# Minibinder variants against an HD-GYP domain-containing protein

The target is an HD-GYP domain-containing protein from an Omnitrophica bacterium.

Target sequence: MTGKRVWETSESEPKWAEEELRQSLEELQRTFEGTIAALGVIVEKRDPYIVGHHQRVTRLACAIAEEMGLAEERIEGIHVAGSVHDIGRISAPTQILSKPSPLNDIEFAMIKTHAQVGYDLLRTIEFPWPVAPIVLQHHEKMDGSGYPKGLAGESILLEARILGVADVVEAMTSRRSYRPALGIDKALGEISRNSGILYDPEAVEACLKLFTETGVYIRGRLRVRANTFA

Starting binder sequence: MNDDILRRLENYLALIQVLAKILSYELEELQEEKRQAKEDGKDNGGDDDDDDDDVYKLIDYVYRLIAKIFDLADKILGLLEEDEEE

The predicted pose of the binder on its target:
Amino acid sequence: MTGKRVWETSESEPKWAEEELRQSLEELQRTFEGTIAALGVIVEKRDPYIVGHHQRVTRLACAIAEEMGLAEERIEGIHVAGSVHDIGRISAPTQILSKPSPLNDIEFAMIKTHAQVGYDLLRTIEFPWPVAPIVLQHHEKMDGSGYPKGLAGESILLEARILGVADVVEAMTSRRSYRPALGIDKALGEISRNSGILYDPEAVEACLKLFTETGVYIRGRLRVRANTFA
Amino acid sequence: MNDDILRRLENYLALIQVLAKILSYELEELQEEKRQAKEDGKDNGGDDDDDDDDVYKLIDYVYRLIAKIFDLADKILGLLEEDEEE
């Protein structure tokens, strides 16, 4: 293995054009990923009630995946997808995003398009993980009652099922424009009661374990150990 | 291989046009909100360095990233054209 390292790295082809192309493509992809992440932050700042939402959802989703024993590569995919999962909200009117009362059916239908808009934005980026499909599916429910496609059961990507549980828990533990925070006990009750119906049972079990068995570092609002997300 | 690179580049450029338009709408909406607050008298006309400056800085940062993407795309296209001259 090590005996071939030197002359394989010194191949005689003209290197400036090929290496410059490769470096430029890598920098393009990295810059594009940073652009998407920065837009996610801007979307977050437009809605004061979701400040920190993406970070908290992502931290919880990665902790759930780690507790379930997913490979580190898949956890990295969840990390990226969680960071940008609501990027499609930039297409929603500000009046709906910050409405101080519950949304009616028409307003909710407008919000529901964000998963598809996020998919359309993200699918043009070549990720080593299925980021765009995860974002598309993160509101699907195990019984097929979710959106945008109405996928059911294992037709939903596992990463999307995990992200969906984390998203619900974070949403219920955070203040919204139309209601106060409901609290962690109500959030855990919701995912427990609907385990296997709306939510993936293994993701629910892992989430409950984080808050009841490994929750020495969990205090008050939704918090997970700092090192689960390094 | 060059066809795959060109396809990826076309996808990046198409998305960048969409992102630039969306960012332009966000900037216009933020400026209109600030202008309306002045007309209503809620802004006492002297506090321009509040939390809204952070959003403008982020928008400016994203425009700079978009400009860099166009520069990289132009460079990549130039490199691919040099290969085709053979």

All structures and binding changes here are computed predictions, not measurements.

## 1. N11S/V62I

Variant N11S/V62I has higher predicted target affinity than the starting binder. On the binder's first helix, S11 lies against target F127, whereas N11 met target T124. On the second helix, I62 keeps valine's contacts with target A38 and L39 and extends to I42. Binder R8 also gains a salt bridge to target E76, and binder L15 reaches target I125 and F127. Fuller hydrophobic packing is a plausible cause, though neither substitution is tested alone. This variant becomes the baseline.

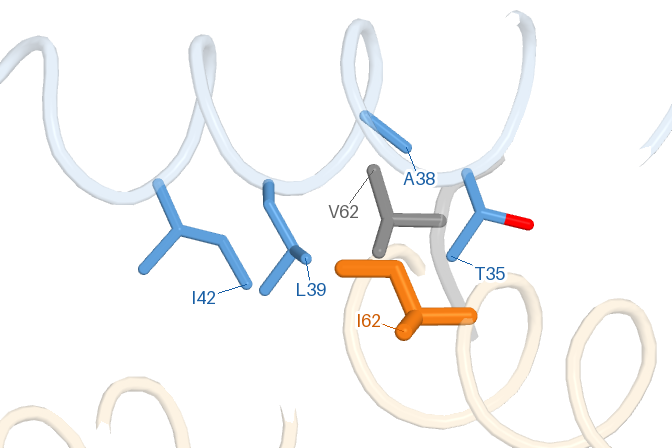
V62I beside target T35, A38, L39 and I42, with the old side chain gray, the new one orange and target residues blue. These views use one predicted model apiece and draw its polar contacts as dashes; the text goes by what most predictions agree on, which may be fewer bonds.

## 2. L72A/I76H

Due to L72A/I76H, the modelled interaction is undermined. In the binder's second helix, L72 covers target E27 and L28, and I76 covers target L21, S24, L25 and L28. Alanine only grazes this surface, and the more polar histidine retains just L21. The binder shifts and loses its salt bridge to target E76, suggesting that this leucine-rich stretch needs substantial nonpolar partners. The baseline stands.

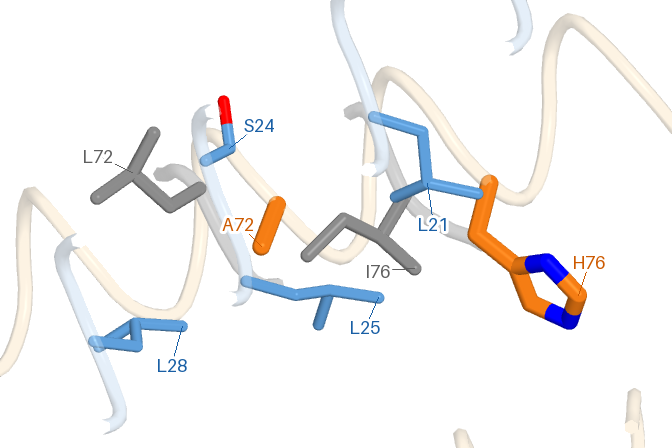
L72A/I76H near target L21, S24, L25 and L28, with the old binder laid onto the new pose.

## 3. L15M/I69L

With L15M/I69L, the binder is expected to bind the target less avidly. Binder L15 touches target F32, I125 and F127, but M15 keeps only F32. Across on the second helix, L69 preserves isoleucine's contacts with target L28 and T31 and adds F32. Binder S11 and I16 lose target F127 and F32, respectively. These conservative swaps may together disturb the fit around target F32, but neither can be blamed individually. Both are dropped.

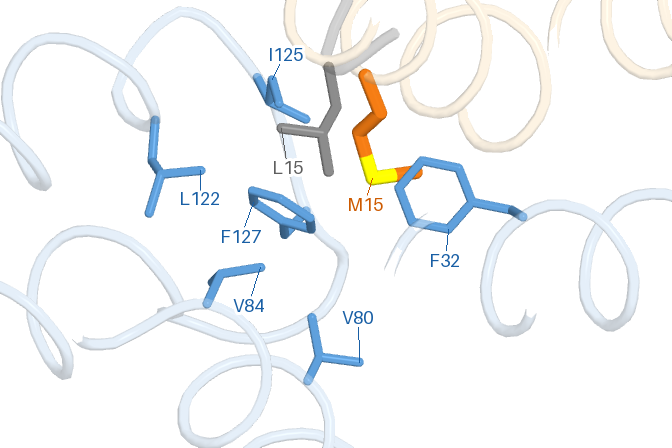
L15M amid target F32, V80, V84, I125 and F127.

## 4. I16F/I69H

Predicted affinity for I16F/I69H is lower than for the baseline. Binder I16 contacts target F32 and T35, while the larger F16 contacts only T35. Binder H69 still meets target L28 and T31, but puts a polar ring against leucine. Although binder Y12 gains a hydrogen bond to target E76, binder I62 loses target L39 and I42. Weaker nonpolar packing may outweigh the gain, and the baseline is kept.

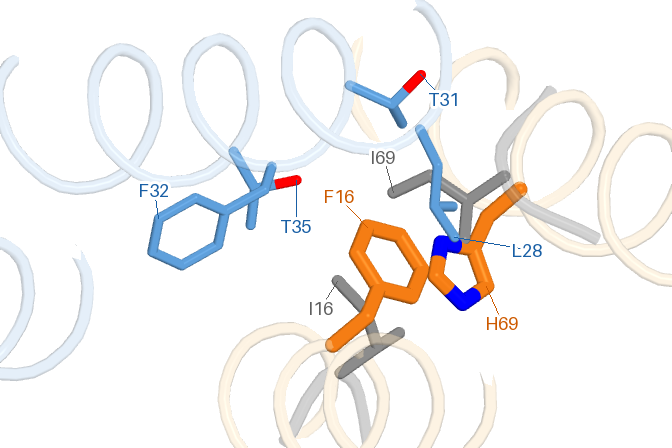
I16F/I69H beside target L28, T31, F32 and T35.

## 5. Y12H/K75L

Due to Y12H/K75L, the predicted interaction is severely undermined. In the baseline, binder Y12 rests on target L28 and F32, and binder K75 forms a salt bridge with target E20. Histidine offers a smaller, more polar ring, and leucine cannot pair with a charge. Either change could matter, but the variant has no reliable docked arrangement from which to read new contacts. It is discarded.

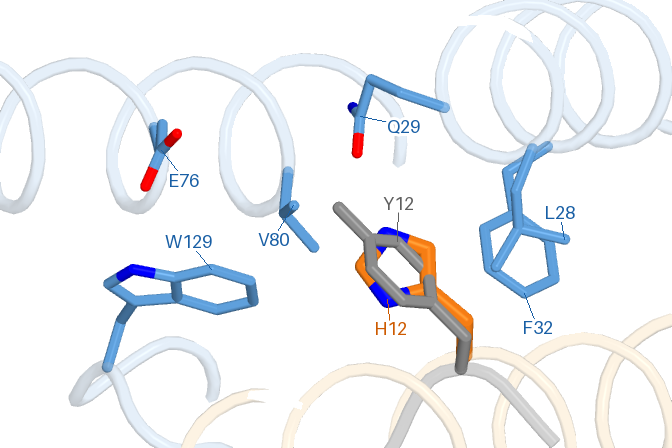
Y12H with target L28, Q29, F32, E76, V80 and W129.

## 6. Y12L/E26P

With Y12L/E26P, the binder may well bind less avidly, according to the prediction. Binder L12 retains tyrosine's partners, target L28 and F32, and adds T31. Binder E26 loses its salt bridge to target R46 on becoming proline, which merely brushes target I90 and tends to distort helices. The binder moves, giving up its bridge to target E76. The lost aromatic ring, lost charge and backbone strain are all possible causes. The baseline remains.

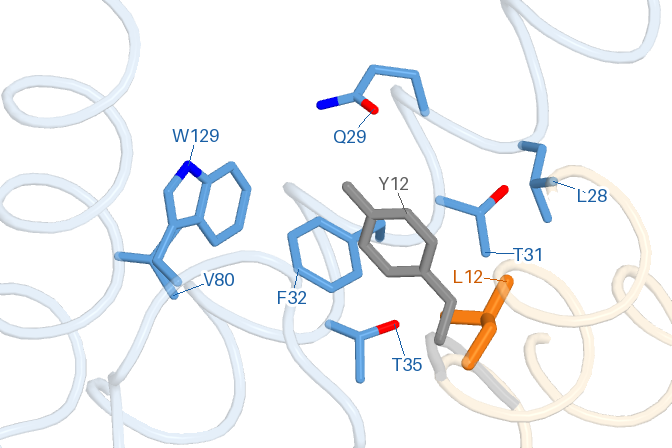
Y12L near target L28, T31, F32, V80 and W129.

## 7. L58V/E86Y

Variant L58V/E86Y shows predicted affinity similar to the baseline's. Binder L58, in the second helix, spans target A38, V41 and I42, whereas the shorter valine reaches only I42. The binder's terminal residue 86 makes no lasting target contact as glutamate or tyrosine. Position 58 apparently tolerates some trimming, but the pair is not adopted.

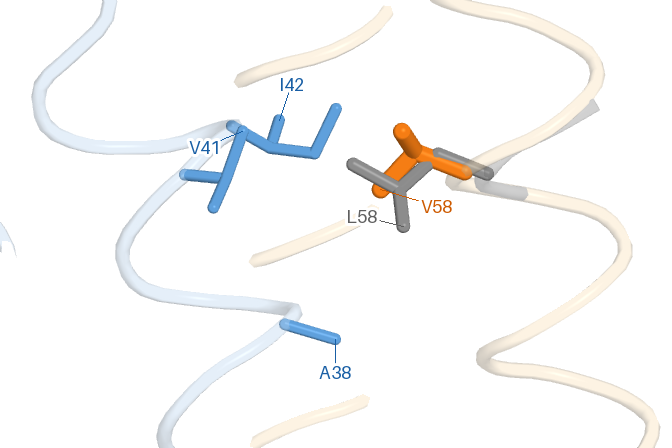
L58V facing target A38, V41 and I42.

## 8. R7K/R8I

Due to R7K/R8I, the computed interaction is weakened. Early in the binder's first helix, R7 lies against target P128, while R8 bridges to target E76 and rests on W129. K7 only skims target E126, and I8 meets target L28 instead. The binder shifts, and its S11 and L15 lose target F127. Lysine preserves charge and isoleucine does not, so the missing salt bridge is the likelier cause. Neither substitution is kept.

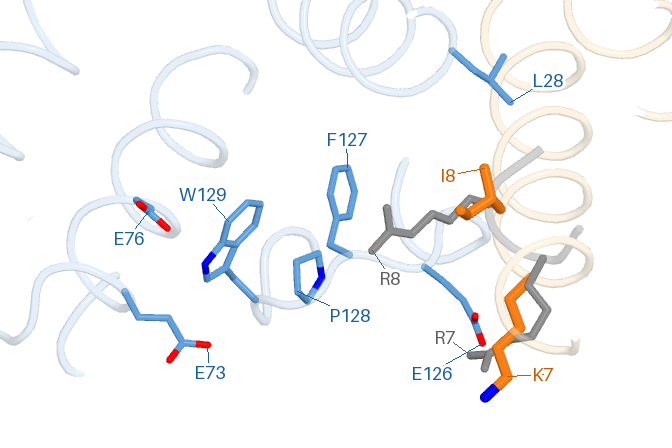
R7K/R8I with target L28, E76, E126, P128 and W129.

## 9. L65T/L72Y

With L65T/L72Y, the binder is predicted to hold the target less tightly. Binder T65 trades leucine's packing on target T31 and T35 for a hydrogen bond to T35. Binder Y72 keeps target E27 and L28, adds T31 and hydrogen-bonds to E27. Between them on the second helix, binder K68 loses its salt bridge to E27 and its contact with T31. The new hydrogen bonds apparently fail to repay these losses, and the baseline holds.

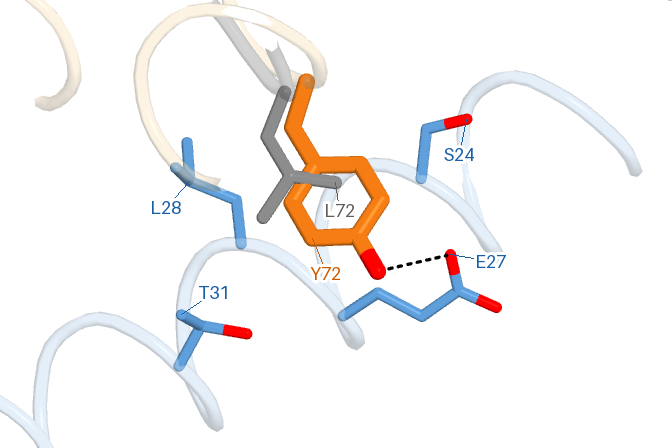
L72Y beside target S24, E27, L28 and T31.

## 10. D4Y/L9V

Variant D4Y/L9V has higher computed affinity than the baseline. Near the binder's N-terminus, D4 has no stable target partner. Y4 settles against target E73, P128 and W129 and hydrogen-bonds to E76 and W129. Tyrosine suits this mixed surface, offering a ring for proline and tryptophan and a hydroxyl for polar groups. Binder position 9 stays marginal, with leucine grazing target L28 and valine grazing L25 and L28. Y4 is thus the probable contributor, though it is not isolated. Both substitutions enter the baseline.

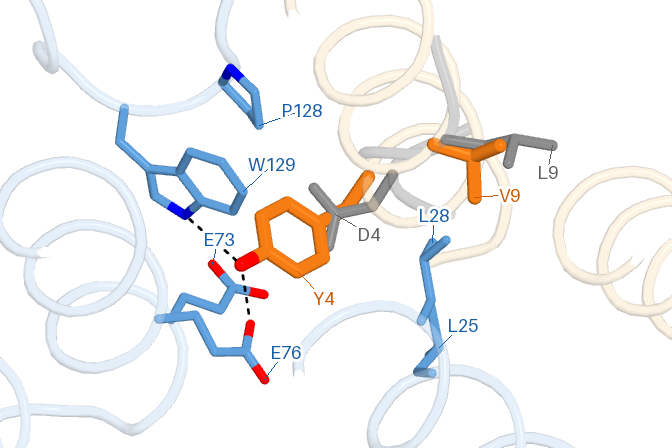
D4Y/L9V with target L25, L28, E73, E76, P128 and W129.

## 11. Y12Q/L15F

Due to Y12Q/L15F, the modelled interaction is greatly undermined. Binder Q12 keeps target L28 and F32 and hydrogen-bonds to Q29, but loses tyrosine's contact with V80. Binder F15 keeps target F32 and V84 and gains I36, while giving up I125 and F127. Binder Y4 also detaches from target E73 and W129. Removing one ring and adding another may pull the first helix off the target's 125–129 loop. The baseline is unchanged.

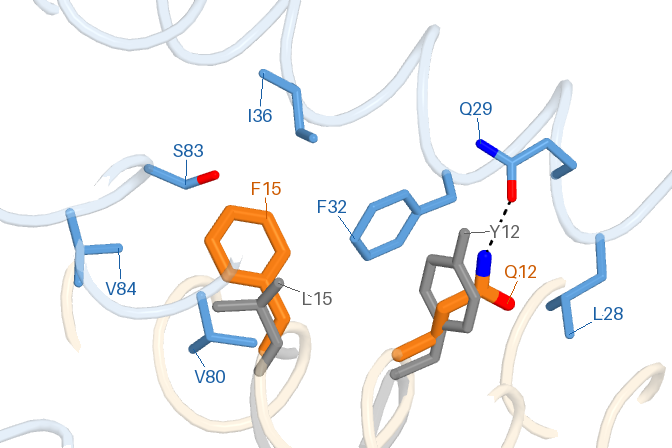
Y12Q/L15F near target L28, Q29, F32, I36, V80 and V84, with the old binder laid onto the new pose.

## 12. V18L/K57Q

With V18L/K57Q, the binder is expected to bind much as before. Binder V18 only just reaches target I87, L121 and I125, and the longer leucine packs against them properly. Binder position 57 has no consistent contact with either side chain. The contacts do not explain why closer packing brings no clear gain. The pair is set aside.

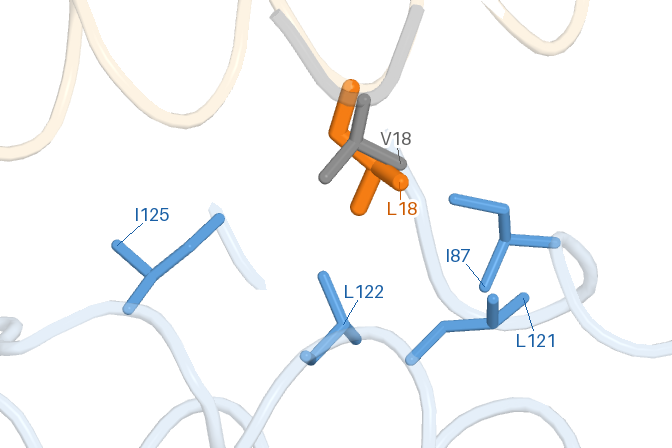
V18L facing target I87, L121, L122 and I125.

## 13. S11M/D51W

Predicted affinity for S11M/D51W is far lower than for the baseline. Binder S11 touches target F127, and M11 spreads across E126, F127 and P128. On the second helix, W51 lies against target K45, which D51 scarcely reached, and binder D54 gains a salt bridge to K45. However, binder Y4 loses its packing on target E73 and P128 and its hydrogen bond to W129. Methionine may crowd this loop and displace Y4, although tryptophan's role cannot be separated. The baseline stays.

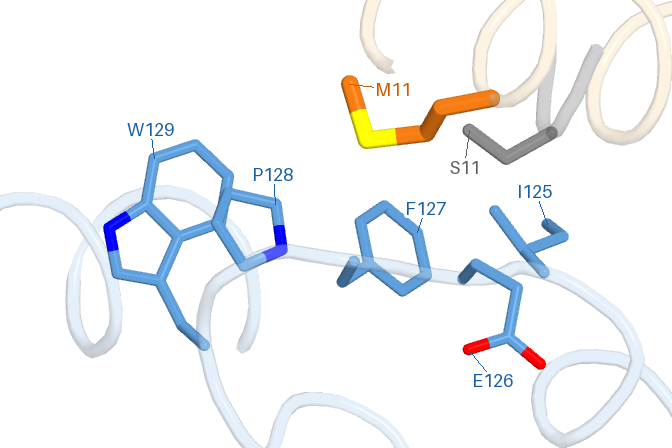
S11M along target I125, E126, F127, P128 and W129.

## 14. I59A/L79E

Under I59A/L79E, the predicted interaction is essentially undisturbed. Binder position 59 hardly touches target I42 as isoleucine or alanine. Late in the second helix, L79 contacts target E20 and L21, while E79 puts a negative charge near E20. The lack of a clear penalty suggests an exposed edge where water screens the repulsion. Neither change is carried forward.

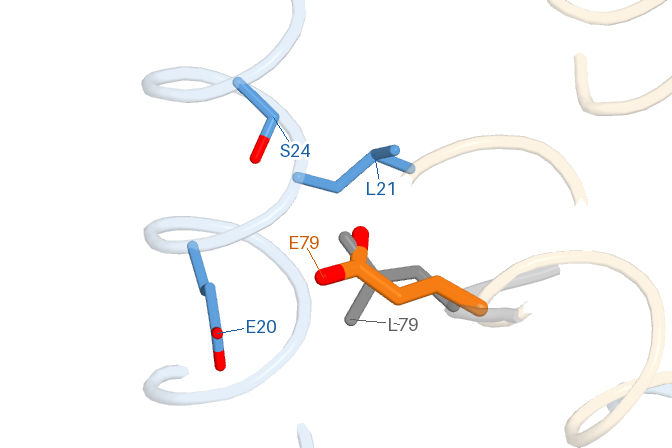
L79E near target E20, L21 and S24.

## 15. R8E/L80N

With R8E/L80N, the binder is predicted to bind far less avidly. Baseline R8 pairs with target E76 and lies on W129, while binder L80 touches target L21. No dependable pose emerges to show the replacements' contacts. Charge reversal beside target E76 is a plausible cause, consistent with R7K/R8I, but polar N80 may contribute too. The baseline is retained.

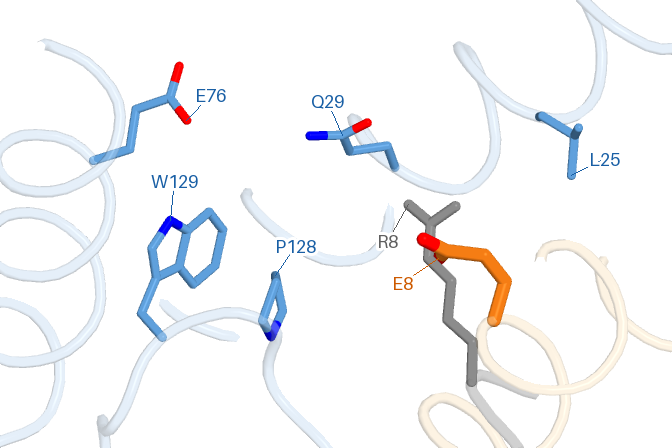
R8E with target L25, Q29, E76, P128 and W129.

## 16. L15M/L19Y

Variant L15M/L19Y has higher predicted affinity than the baseline. Binder M15 keeps target F32 and F127 and exchanges V84 and I125 for V80. One helical turn along, L19 touches only target I36 and L39, whereas Y19 also reaches F32, V84 and I87. The ring probably fills this hydrophobic patch more completely. Since L15M also appears in the unfavorable L15M/I69L, methionine's value is uncertain and may depend on its neighbors. Both substitutions join the baseline.

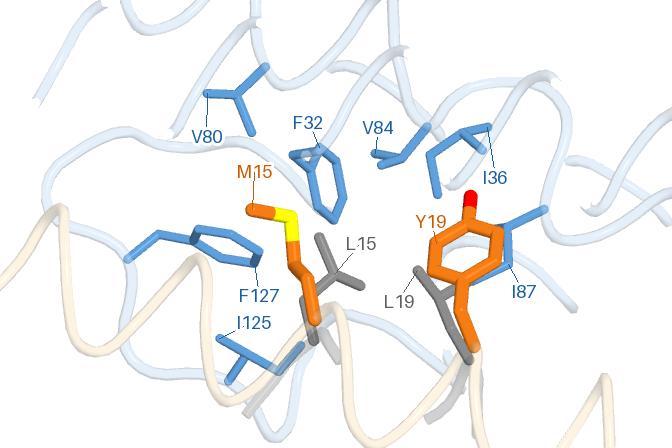
L15M/L19Y amid target F32, I36, V80, V84, I87 and F127.

## 17. R7K/L79Y

Under R7K/L79Y, the computed interaction is about the same. Binder K7 keeps target P128 but loses arginine's hydrogen bond to the F127 backbone. Binder Y79 meets target E20 and L21 as leucine does. Binder I22 gains target S91, while binder L80 loses target L21. Both substituted positions seem tolerant, which points further toward R8I as the liability in R7K/R8I. The baseline is not replaced.

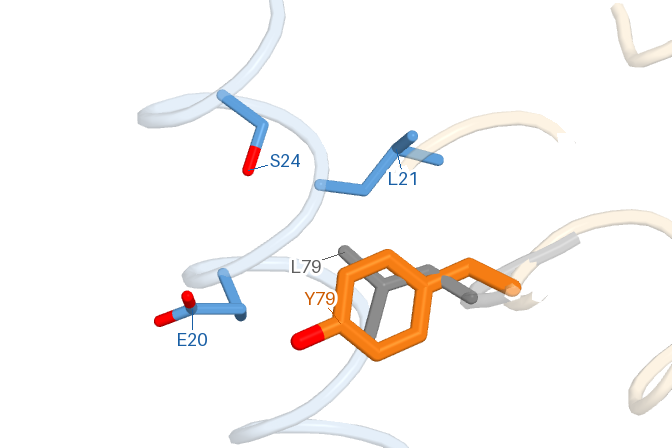
L79Y beside target E20, L21 and S24.

## The best design and what the predictions favor

The best design is the variant from trial 16, carrying D4Y/L9V/N11S/L15M/L19Y/V62I. Its predicted binding is far better than the starting binder's, and its interface is modelled with confidence.

Final binder sequence: MNDYILRRVESYLAMIQVYAKILSYELEELQEEKRQAKEDGKDNGGDDDDDDDDVYKLIDYIYRLIAKIFDLADKILGLLEEDEEE

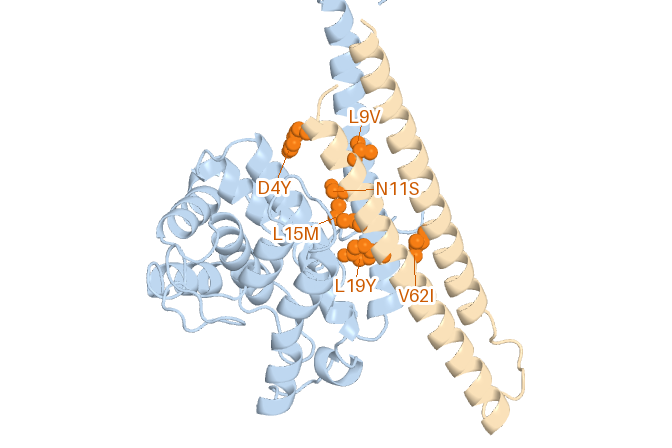
The whole final complex, with the target pale blue, the binder pale orange and side chains that differ from the start as orange spheres.

Because substitutions come in pairs, preferences at single positions are inferences. On the binder's first helix, the predictions favor tyrosine at 4 and arginine at 8 against target E76 and W129, with a small residue at 11 beside target F127. They favor Y12 over target L28 and F32, as every variant replacing it fares worse. Methionine or leucine at 15, isoleucine at 16 and tyrosine at 19 suit the hydrophobic surface around target F32.

On the second helix, they favor aliphatic side chains, namely I62, L65, I69, L72 and I76, along the target helix from L21 to I42. Binder K68 and K75 supply flanking salt bridges to target E27 and E20. Binder positions 7, 18, 57, 58, 59, 79 and 86 tolerate at least some change without clear benefit.

The predictions argue against losing the positive charge at binder position 8, adding bulk at 11, placing proline in the first helix, or putting small or polar residues on the second helix's hydrophobic face. Above all, they disfavor new local contacts that come at the cost of the hold on target E76 and the F127–W129 loop.